# Interface mutations in a nanobody against a Pseudomonas Ig domain-containing protein

The target was a bacterial Ig domain-containing protein from Pseudomonas.

Target sequence: MTKENEPTQALPPQIQAPAANTTVPSPVTISGLVPLEGATVTVEDSTGKLGVAVAIGHNWSLTVVMTPGAHHISAYVSFPVVSGSTERKFVVK

Starting nanobody, numbered sequentially along the chain: QVQLVESGGGLVQAGGSLRLSCAASGFTDSDYWMYWYRQAPGKEREWVAAIYLSNGKAEYADSVKGRFTISRDNAKNTVYLQMNSLKPEDTAVYYCYVILDRQYWGQGTQVTVSA

The two are predicted to dock like this:
């Protein structure tokens, strides 16, 4: 039996910045796009939540002060429905 | 400019299989998700599957889990949707989609599953 209760269209967010494996200054702008207009994107790393951005249209952006070194973040839609995550690695100088 | 061209749709009997292709051009980075959506007559467009191009991580709508498989060939800039155990409920126009600087949709390919 095919499930009749389909989930909402909360797809994983795209991360546009920082570009993968690049070096960027702090404060870091972490930004991208979401298929679902107005979705809330949560960004985390190993230390916990770095911030939350509510998309304006499809665009989301958040600026975070980060220490120099290698960073590995995850972004996901957290509202209205939780999505899978998108990973990004970059270096902060 | 970004372009998405779907192919592989057709008429198939219930229980059959089809493989859809989405040929992409106008971008070369693989650190993005690409998506399949579908729209049945009289219904809203709905998400089917997604793939992250660089590592092949896949996500599926509950209605297609276990029956559909999304994959990619980055050398050909092509994403595939293997559809097995097809049901009449899978009848729809299937669209390839990506969102980069804006939304990009393919033209769609019709899949019709007869009883």
């Amino acid at each position: 039996m095919t499930k009749e209760n389909e989930p909402t269209q909360a797809l994983p967010p795209q991360i546009q910045a920082p570009a993968a494996n690049t070096t960027v200054p702090s404060p870091v702008t972490i930004s991208g796009l979401v298929p679902l207009e107005g979705a809330t994107v949560t960004v985390e790393d190993s230390t916990g939540k770095l911030g939350v951005a509510v998309a304006i249209g499809h665009n989301w952006s958040l600026t975070v002060v980060m220490t120099p070194g290698a960073h590995h973040i995850s972004a996901y839609v957290s509202f209205p429905v939780v999505s899978g995550s998108t990973e990004r690695k970059f270096v902060v100088k | 400019q970004v372009q998405l061209v779907e192919s592989g749709g057709g008429l198939v009997q219930a229980g059959g299989s089809l493989r859809l292709s989405c040929a992409a051009s106008g971008f070369t980075d693989s650190d993005y998700w690409m998506y399949w959506y579908r729209q049945a007559p009289g219904k809203e467009r709905e998400w089917v599957a997604a793939i992250y191009l660089s590592n092949g991580k896949a996500e599926y709508a509950d209605s297609v889990k276990g029956r559909f498989t999304i994959s990619r060939d980055n050398a050909k800039n092509t994403v595939y949707l293997q559809m097995n155990s097809l049901k009449p409920e899978d009848t729809a126009v299937y669209y390839c989609y990506v969102i980069l600087d804006r939304q990009y949709w393919g033209q769609g390919t019709q899949v019709t599953v007869s009883a």

All structures and binding outcomes described here were computed, and none was measured.

## Y97F and L100M

Under Y97F and L100M, predicted affinity fell sharply relative to the starting design. In the binder's CDR3, Y97 had rested against target P35, and the backbone of L100 had hydrogen-bonded to target Q16. The mutant could not be placed reliably on the target, and the effect of removing the tyrosine hydroxyl could not be separated from that of introducing methionine.

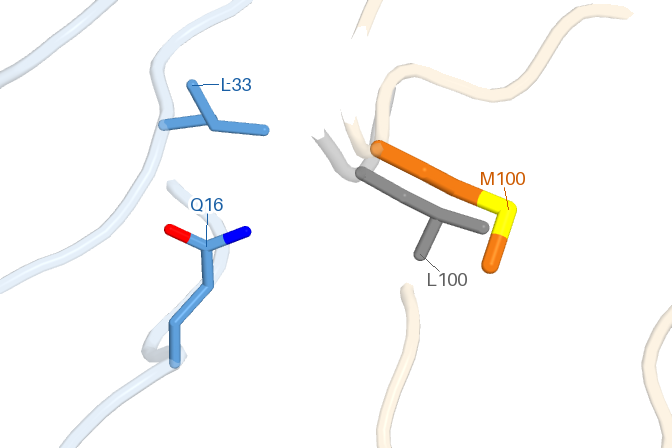
Binder mutation L100M near target Q16 and L33, with the old side chain in gray, the new one in orange and target residues in blue. These views use one predicted model apiece and draw its polar contacts as dashes; the description keeps to bonds found in a majority of the models.

## Y32R

Following Y32R, the modelled complex showed impaired binding. Y32 in CDR1 had only grazed target Q14, whereas arginine packed against it. However, binder I99 lost its backbone hydrogen bond to that same glutamine, which suggested that the added contact came at the expense of a more useful one.

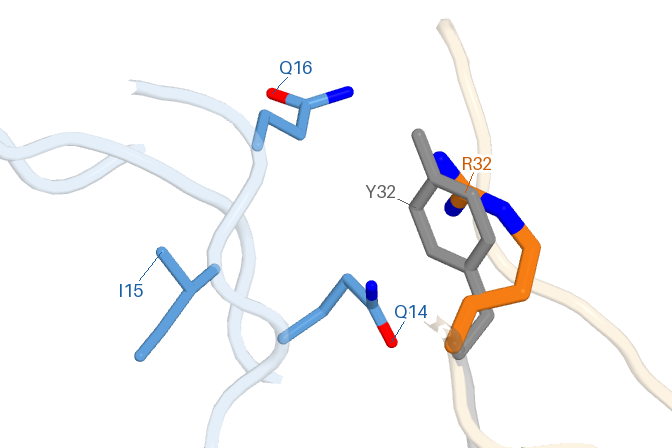
Y32R beside target Q14, I15 and Q16.

## Q103S

Introducing Q103S gave much looser predicted binding. Q103 in CDR3 had both packed against and hydrogen-bonded to target H58, and the mutant had no dependable bound structure. Serine was probably too short to reach across to the histidine ring.

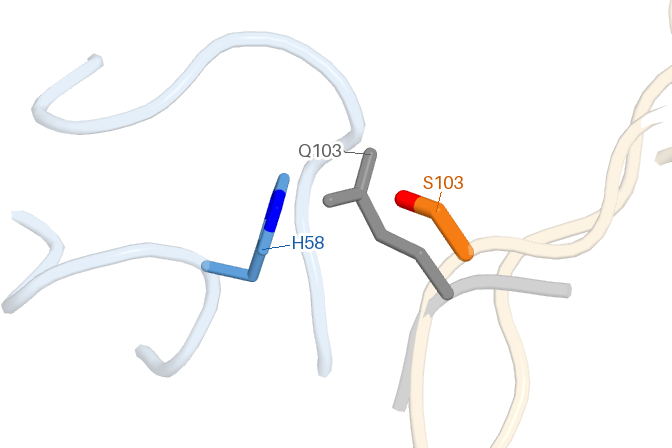
Q103S near target H58.

## Y32N and E59F

The Y32N/E59F mutant was predicted to bind far worse than the current lead, still the starting design. Both original residues were peripheral, with Y32 skimming target Q14 and E59 of CDR2 skimming target P12 and G84. These light contacts did not explain why the binding mode became uncertain, and neither mutation could be singled out.

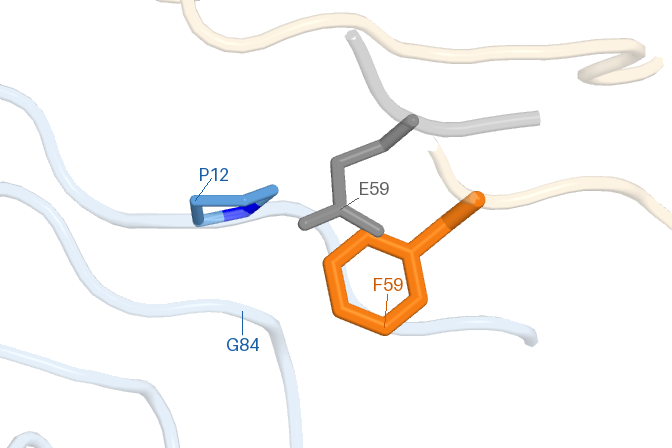
E59F near target P12 and G84.

## Y52P

Under Y52P, computed affinity dropped steeply. Y52 in CDR2 had lain against target T86 and hydrogen-bonded to R88, tying the loop to a target strand. No reliable complex emerged with proline, which offers neither an aromatic face nor a hydroxyl and may also have distorted the loop.

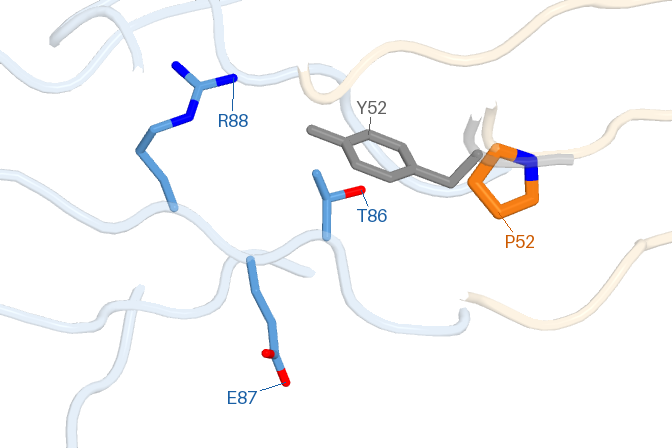
Y52P alongside target T86, E87 and R88.

## D31E and D101Q

Following D31E and D101Q, predicted binding improved, and this mutant became the current lead. In CDR1, D31 had formed a backbone hydrogen bond to target R88, while the longer E31 instead packed against target A20. In CDR3, Q101 removed a negative charge but, like the aspartate, only brushed target Q16 and L33. Binder E59 also settled against target P12. This comparison alone could not apportion the gain between the mutations.

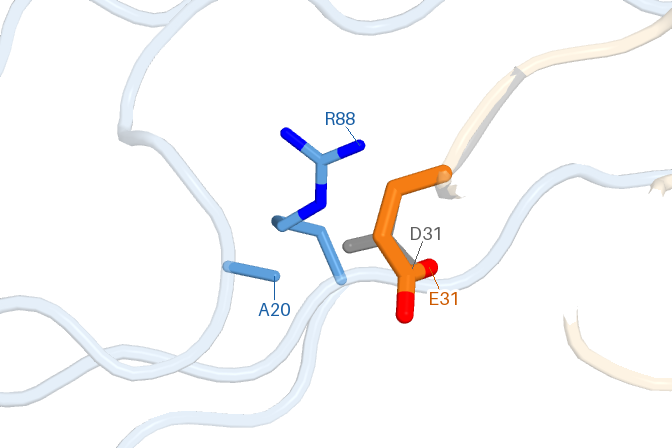
D31E with target A20 and R88.

## Y35V

Introducing Y35V tightened predicted binding, and the mutation was carried forward. Y35 in CDR1 had packed against target L11 and P35 and hydrogen-bonded to the backbone of P12. Valine kept only the hydrophobic contact with L11, but binder W47 gained packing against target A10, and binder I99 against target Q14. The compact side chain may have let the neighbouring surfaces fit more closely, outweighing the lost hydrogen bond.

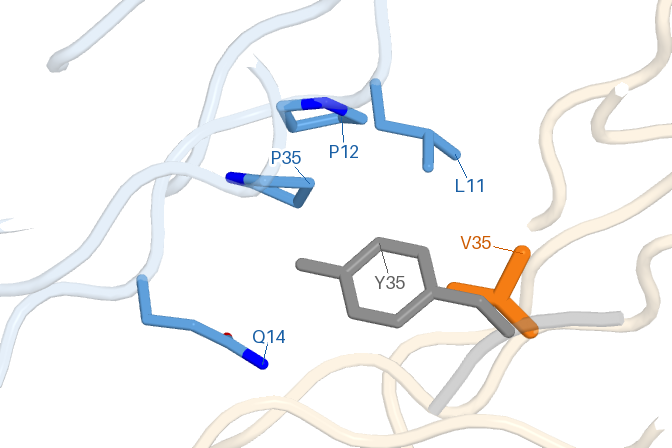
Y35V among target L11, P12, Q14 and P35.

## K57P

The K57P mutant was judged a far worse binder than the current lead in the predictions. K57 in CDR2 had hydrogen-bonded to both the backbone and the side chain of target S85. Proline cannot donate such bonds and restricts the backbone, and either property could account for the mutant's lack of a well-defined position on the target.

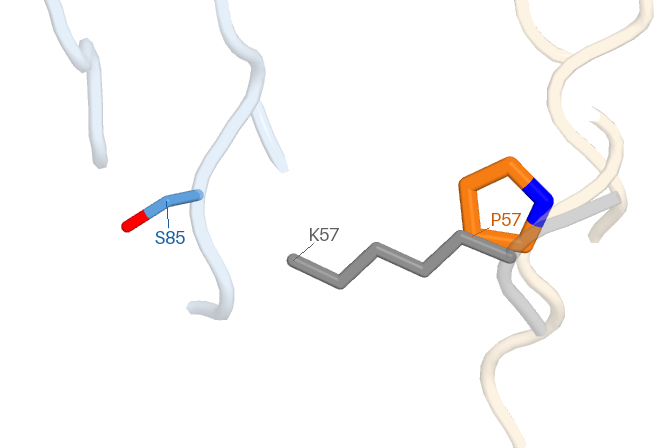
K57P near target S85.

## W33F and L100S

Under W33F and L100S, predicted affinity declined greatly, and no trustworthy complex was obtained. W33 in CDR1 had packed against target P12 and Q14, bonded to Q14 through its backbone and hydrogen-bonded to T86. Phenylalanine has a smaller ring and lacks the indole NH. Serine could in principle have kept the backbone bond from binder L100 to target Q16, making W33F a plausible cause, but it was not tested alone.

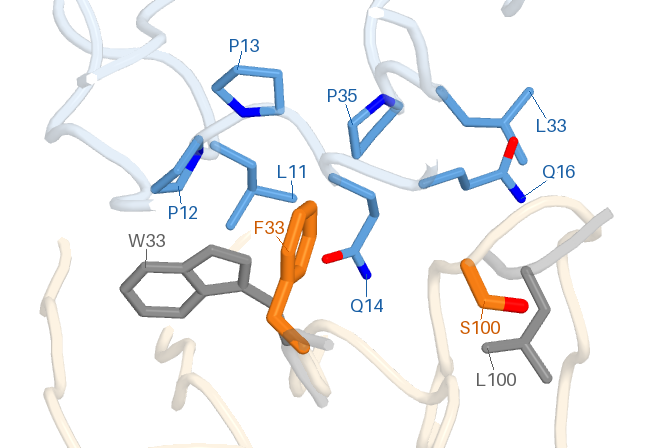
W33F and L100S laid onto the earlier design's pose, with target residues including P12, Q14 and Q16.

## Q103S with E31, V35 and Q101

Following Q103S in this newer background, modelled binding was severely impaired. Serine scarcely reached target H58, giving up the glutamine's packing and hydrogen bond. Nearby, binder Y97 lost its contact with target P35, and I99 its packing against target Q14.

Binder E31 left target A20 for a salt bridge with R88, and binder W33 gained hydrogen bonds to the backbone of target P12 and P13. These additions did not compensate, suggesting that a long side chain at 103 helped keep CDR3 seated.

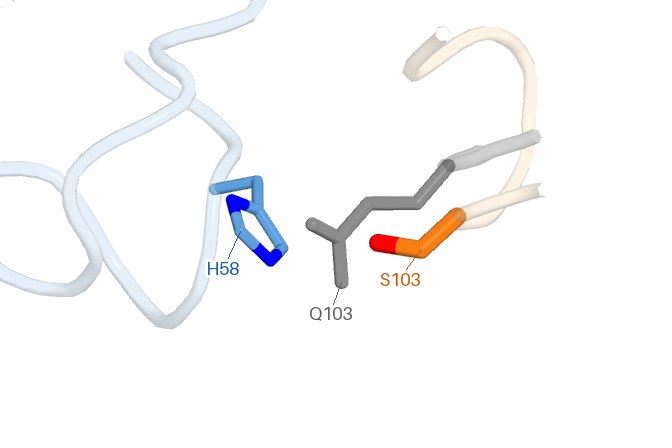
Q103S and target H58.

## Y32K and I99W

Introducing Y32K and I99W made predicted binding much looser and left the bound arrangement unresolved. In the current lead, Y32 packed against target Q14, while I99 of CDR3 nestled among target Q14, L33, P35 and H58 and bonded to Q14 through its backbone. Tryptophan may have been too bulky for this site, although the lysine could also have contributed.

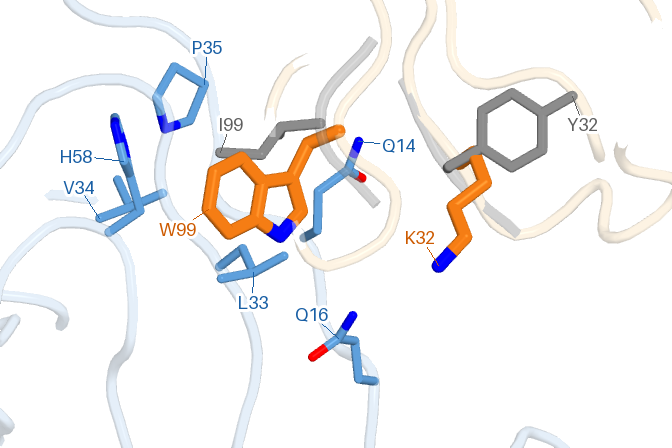
I99W and Y32K laid onto the earlier design's pose, with target residues including Q14, L33, P35 and H58.

## Q101D

The Q101D mutant, which restored the starting residue, was predicted to bind worse than the current lead. Glutamine had lightly touched target Q16 and L33, whereas aspartate made no persistent contact, and binder I99 lost its packing against target Q14 and P35. This reversion showed that Q101 was favored in its own right in this background, perhaps because a longer, neutral residue supported the loop around I99.

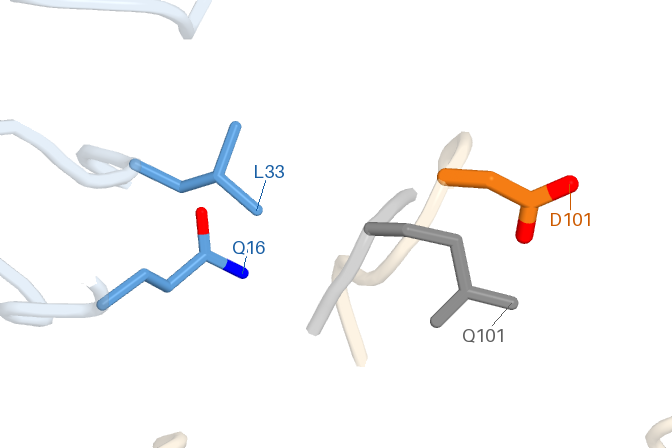
Q101D near target Q16 and L33.

## Q103E

Under Q103E, predicted affinity rose, and the mutant became the current lead. Glutamate still packed against target H58 but no longer made the glutamine's hydrogen bond. Together with the serine results, this suggested that reach mattered more than that bond. The negative charge may have suited the histidine, but the contacts did not establish the source of the gain.

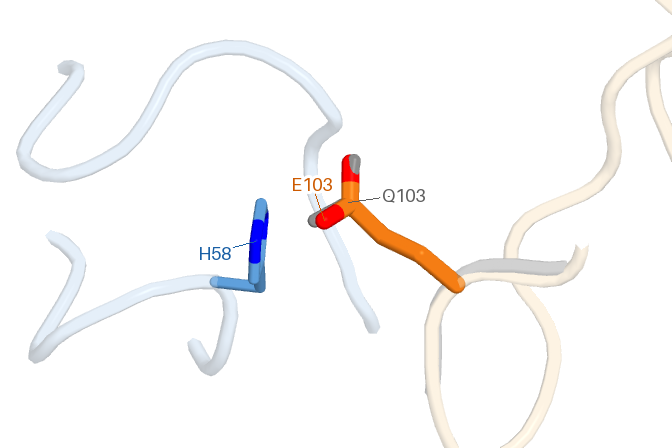
Q103E beside target H58.

## Y32W and L100I

Following Y32W and L100I, computed binding was greatly impaired. Tryptophan packed against target Q14, which tyrosine had only grazed in the current lead. I100 merely brushed target L33 and lacked the backbone bond from L100 to target Q16, while binder I99 lost its packing against target Q14, L33 and P35.

New contacts, including a salt bridge from binder E31 to target R88, did not offset these losses. Either the larger ring or the β-branched isoleucine could have displaced CDR3.

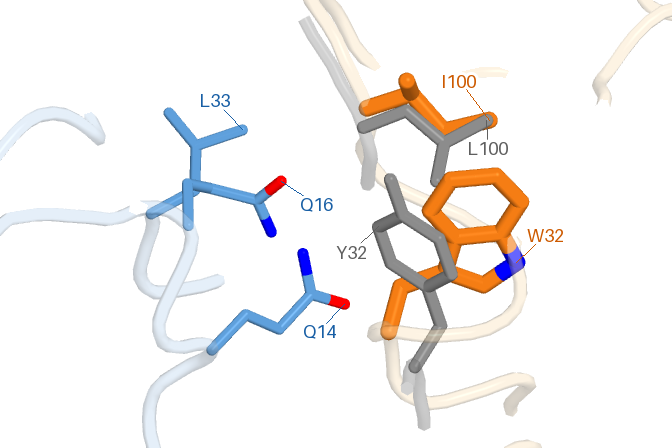
L100I and Y32W with target Q14, Q16 and L33.

## I99V

Introducing I99V gave far looser predicted binding. Valine retained the backbone bond to target Q14 and the packing against L33, P35 and H58, but no longer packed against Q14. Binder W33 lost its bond to target T86, and binder Y37 and Y97 lost contact with target L11 and P35, respectively. Although binder Y52 gained packing on Q14 and E31 paired with target R88, the removal of one carbon appeared to unsettle the wider fit.

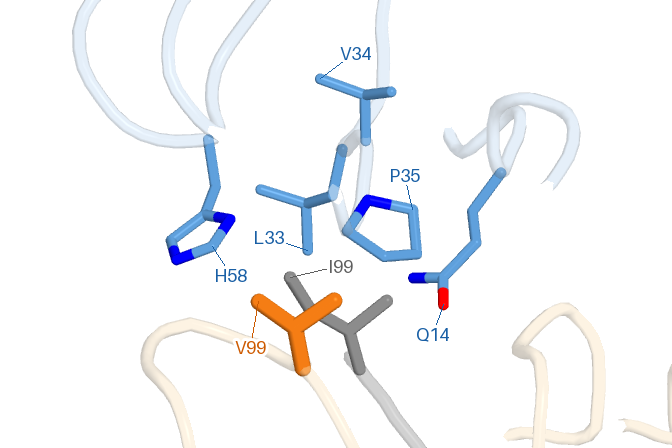
I99V among target Q14, L33, V34, P35 and H58.

## Y32S

The Y32S mutant was judged worse than the current lead in predicted binding. Serine, like tyrosine, made only glancing contact with target Q14. Elsewhere, binder W33 exchanged its bond to target T86 for one to the P12 backbone, binder A50 replaced Y37 against target L11, and I99 lost its packing on target Q14. The salt bridge from binder E31 to target R88 appeared again. Since arginine had also fared worse, tyrosine probably served to position its neighbours.

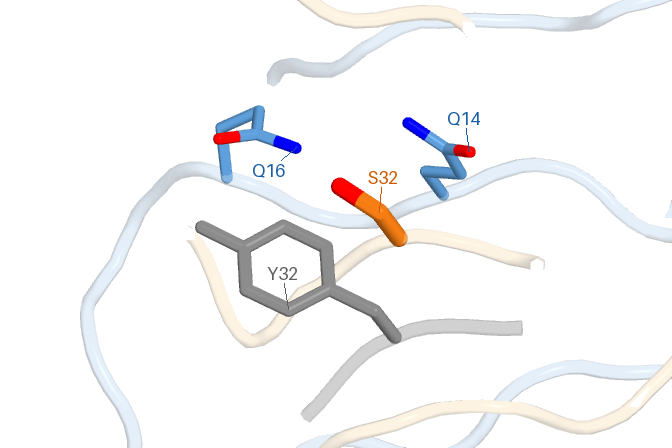
Y32S near target Q14 and Q16.

## V35L

Under V35L, predicted affinity fell markedly. Valine had packed against target L11, and the leucine mutant yielded no convincing complex. Size alone was an unlikely explanation, because the larger tyrosine had been accommodated in earlier designs. The branching of leucine may instead have fitted poorly against L11.

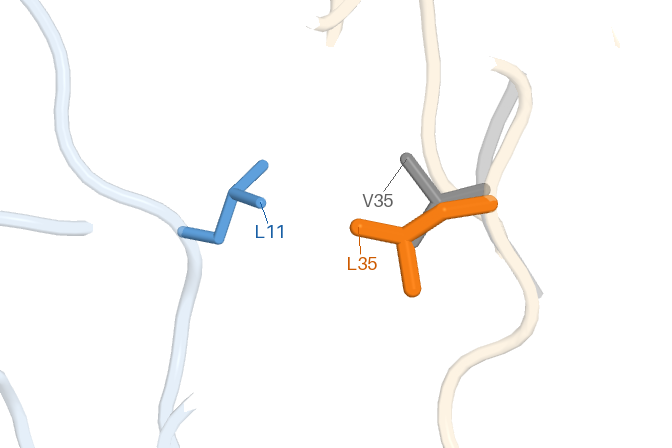
V35L beside target L11.

## E59N

Following E59N, the complex showed much weaker predicted binding. In the current lead, E59 hydrogen-bonded to target Q9, whereas the shorter, neutral asparagine packed against target P12. Binder Y60 gained a backbone bond to Q9, and E31 paired with target R88, but binder W33, Y37 and I99 lost their bond to target T86, packing on L11 and packing on Q14, respectively. Glutamate's reach or charge may therefore have held the binder in register.

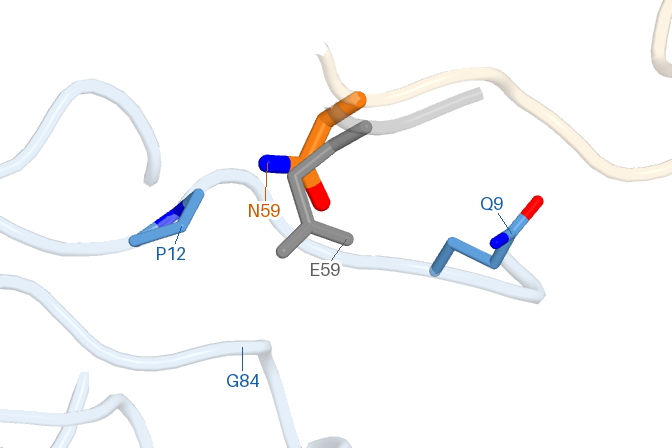
E59N with target Q9, P12 and G84.

## The best design and the target's preferences

The best design carried D31E, Y35V, D101Q and Q103E. It had a confidently modelled interface and was predicted to bind far better than the starting nanobody.

Its sequence was: QVQLVESGGGLVQAGGSLRLSCAASGFTDSEYWMVWYRQAPGKEREWVAAIYLSNGKAEYADSVKGRFTISRDNAKNTVYLQMNSLKPEDTAVYYCYVILQREYWGQGTQVTVSA

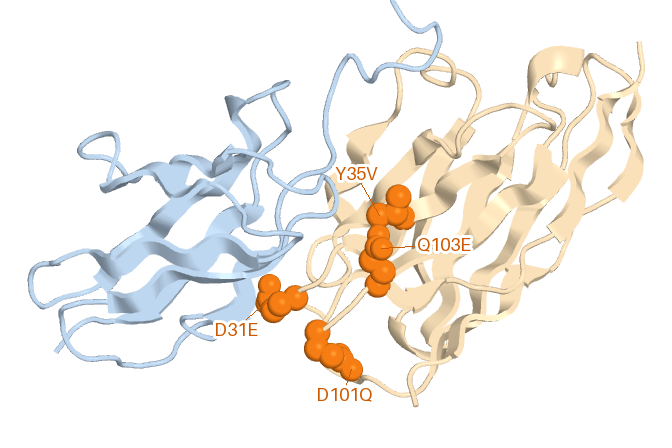
The whole final complex, with the target in pale blue, the binder in pale orange and side chains that differ from the start as orange spheres.

The predictions favored a binder that gripped target Q14 with both W33 and I99, each contributing packing and a backbone hydrogen bond. Isoleucine at 99 also filled the site formed by target L33, P35 and H58. Around it, the favored CDR3 had aromatic Y97 on target P35, the L100 backbone bonded to target Q16, neutral glutamine at 101 and a long side chain, preferably glutamate, reaching from 103 to target H58.

Target L11 was best covered by a compact valine at binder position 35, together with the framework aromatics Y37 and W47. At the edges, the predictions favored binder Y52 against target T86, glutamate at 59 bonded to target Q9, and retention of Y32 and K57. E31 rested on target A20, although its benefit was never isolated.

The changes to avoid were proline at binder positions 52 or 57, leucine at 35, aspartate at 101, shorter side chains at 59, 99 or 103, and arginine or serine at 32. Extra polar contacts were a poor guide, as the salt bridge from binder E31 to target R88 arose repeatedly in mutants predicted to bind worse. Those same mutants had all lost the packing of binder I99 against target Q14, which the predictions consistently favored keeping.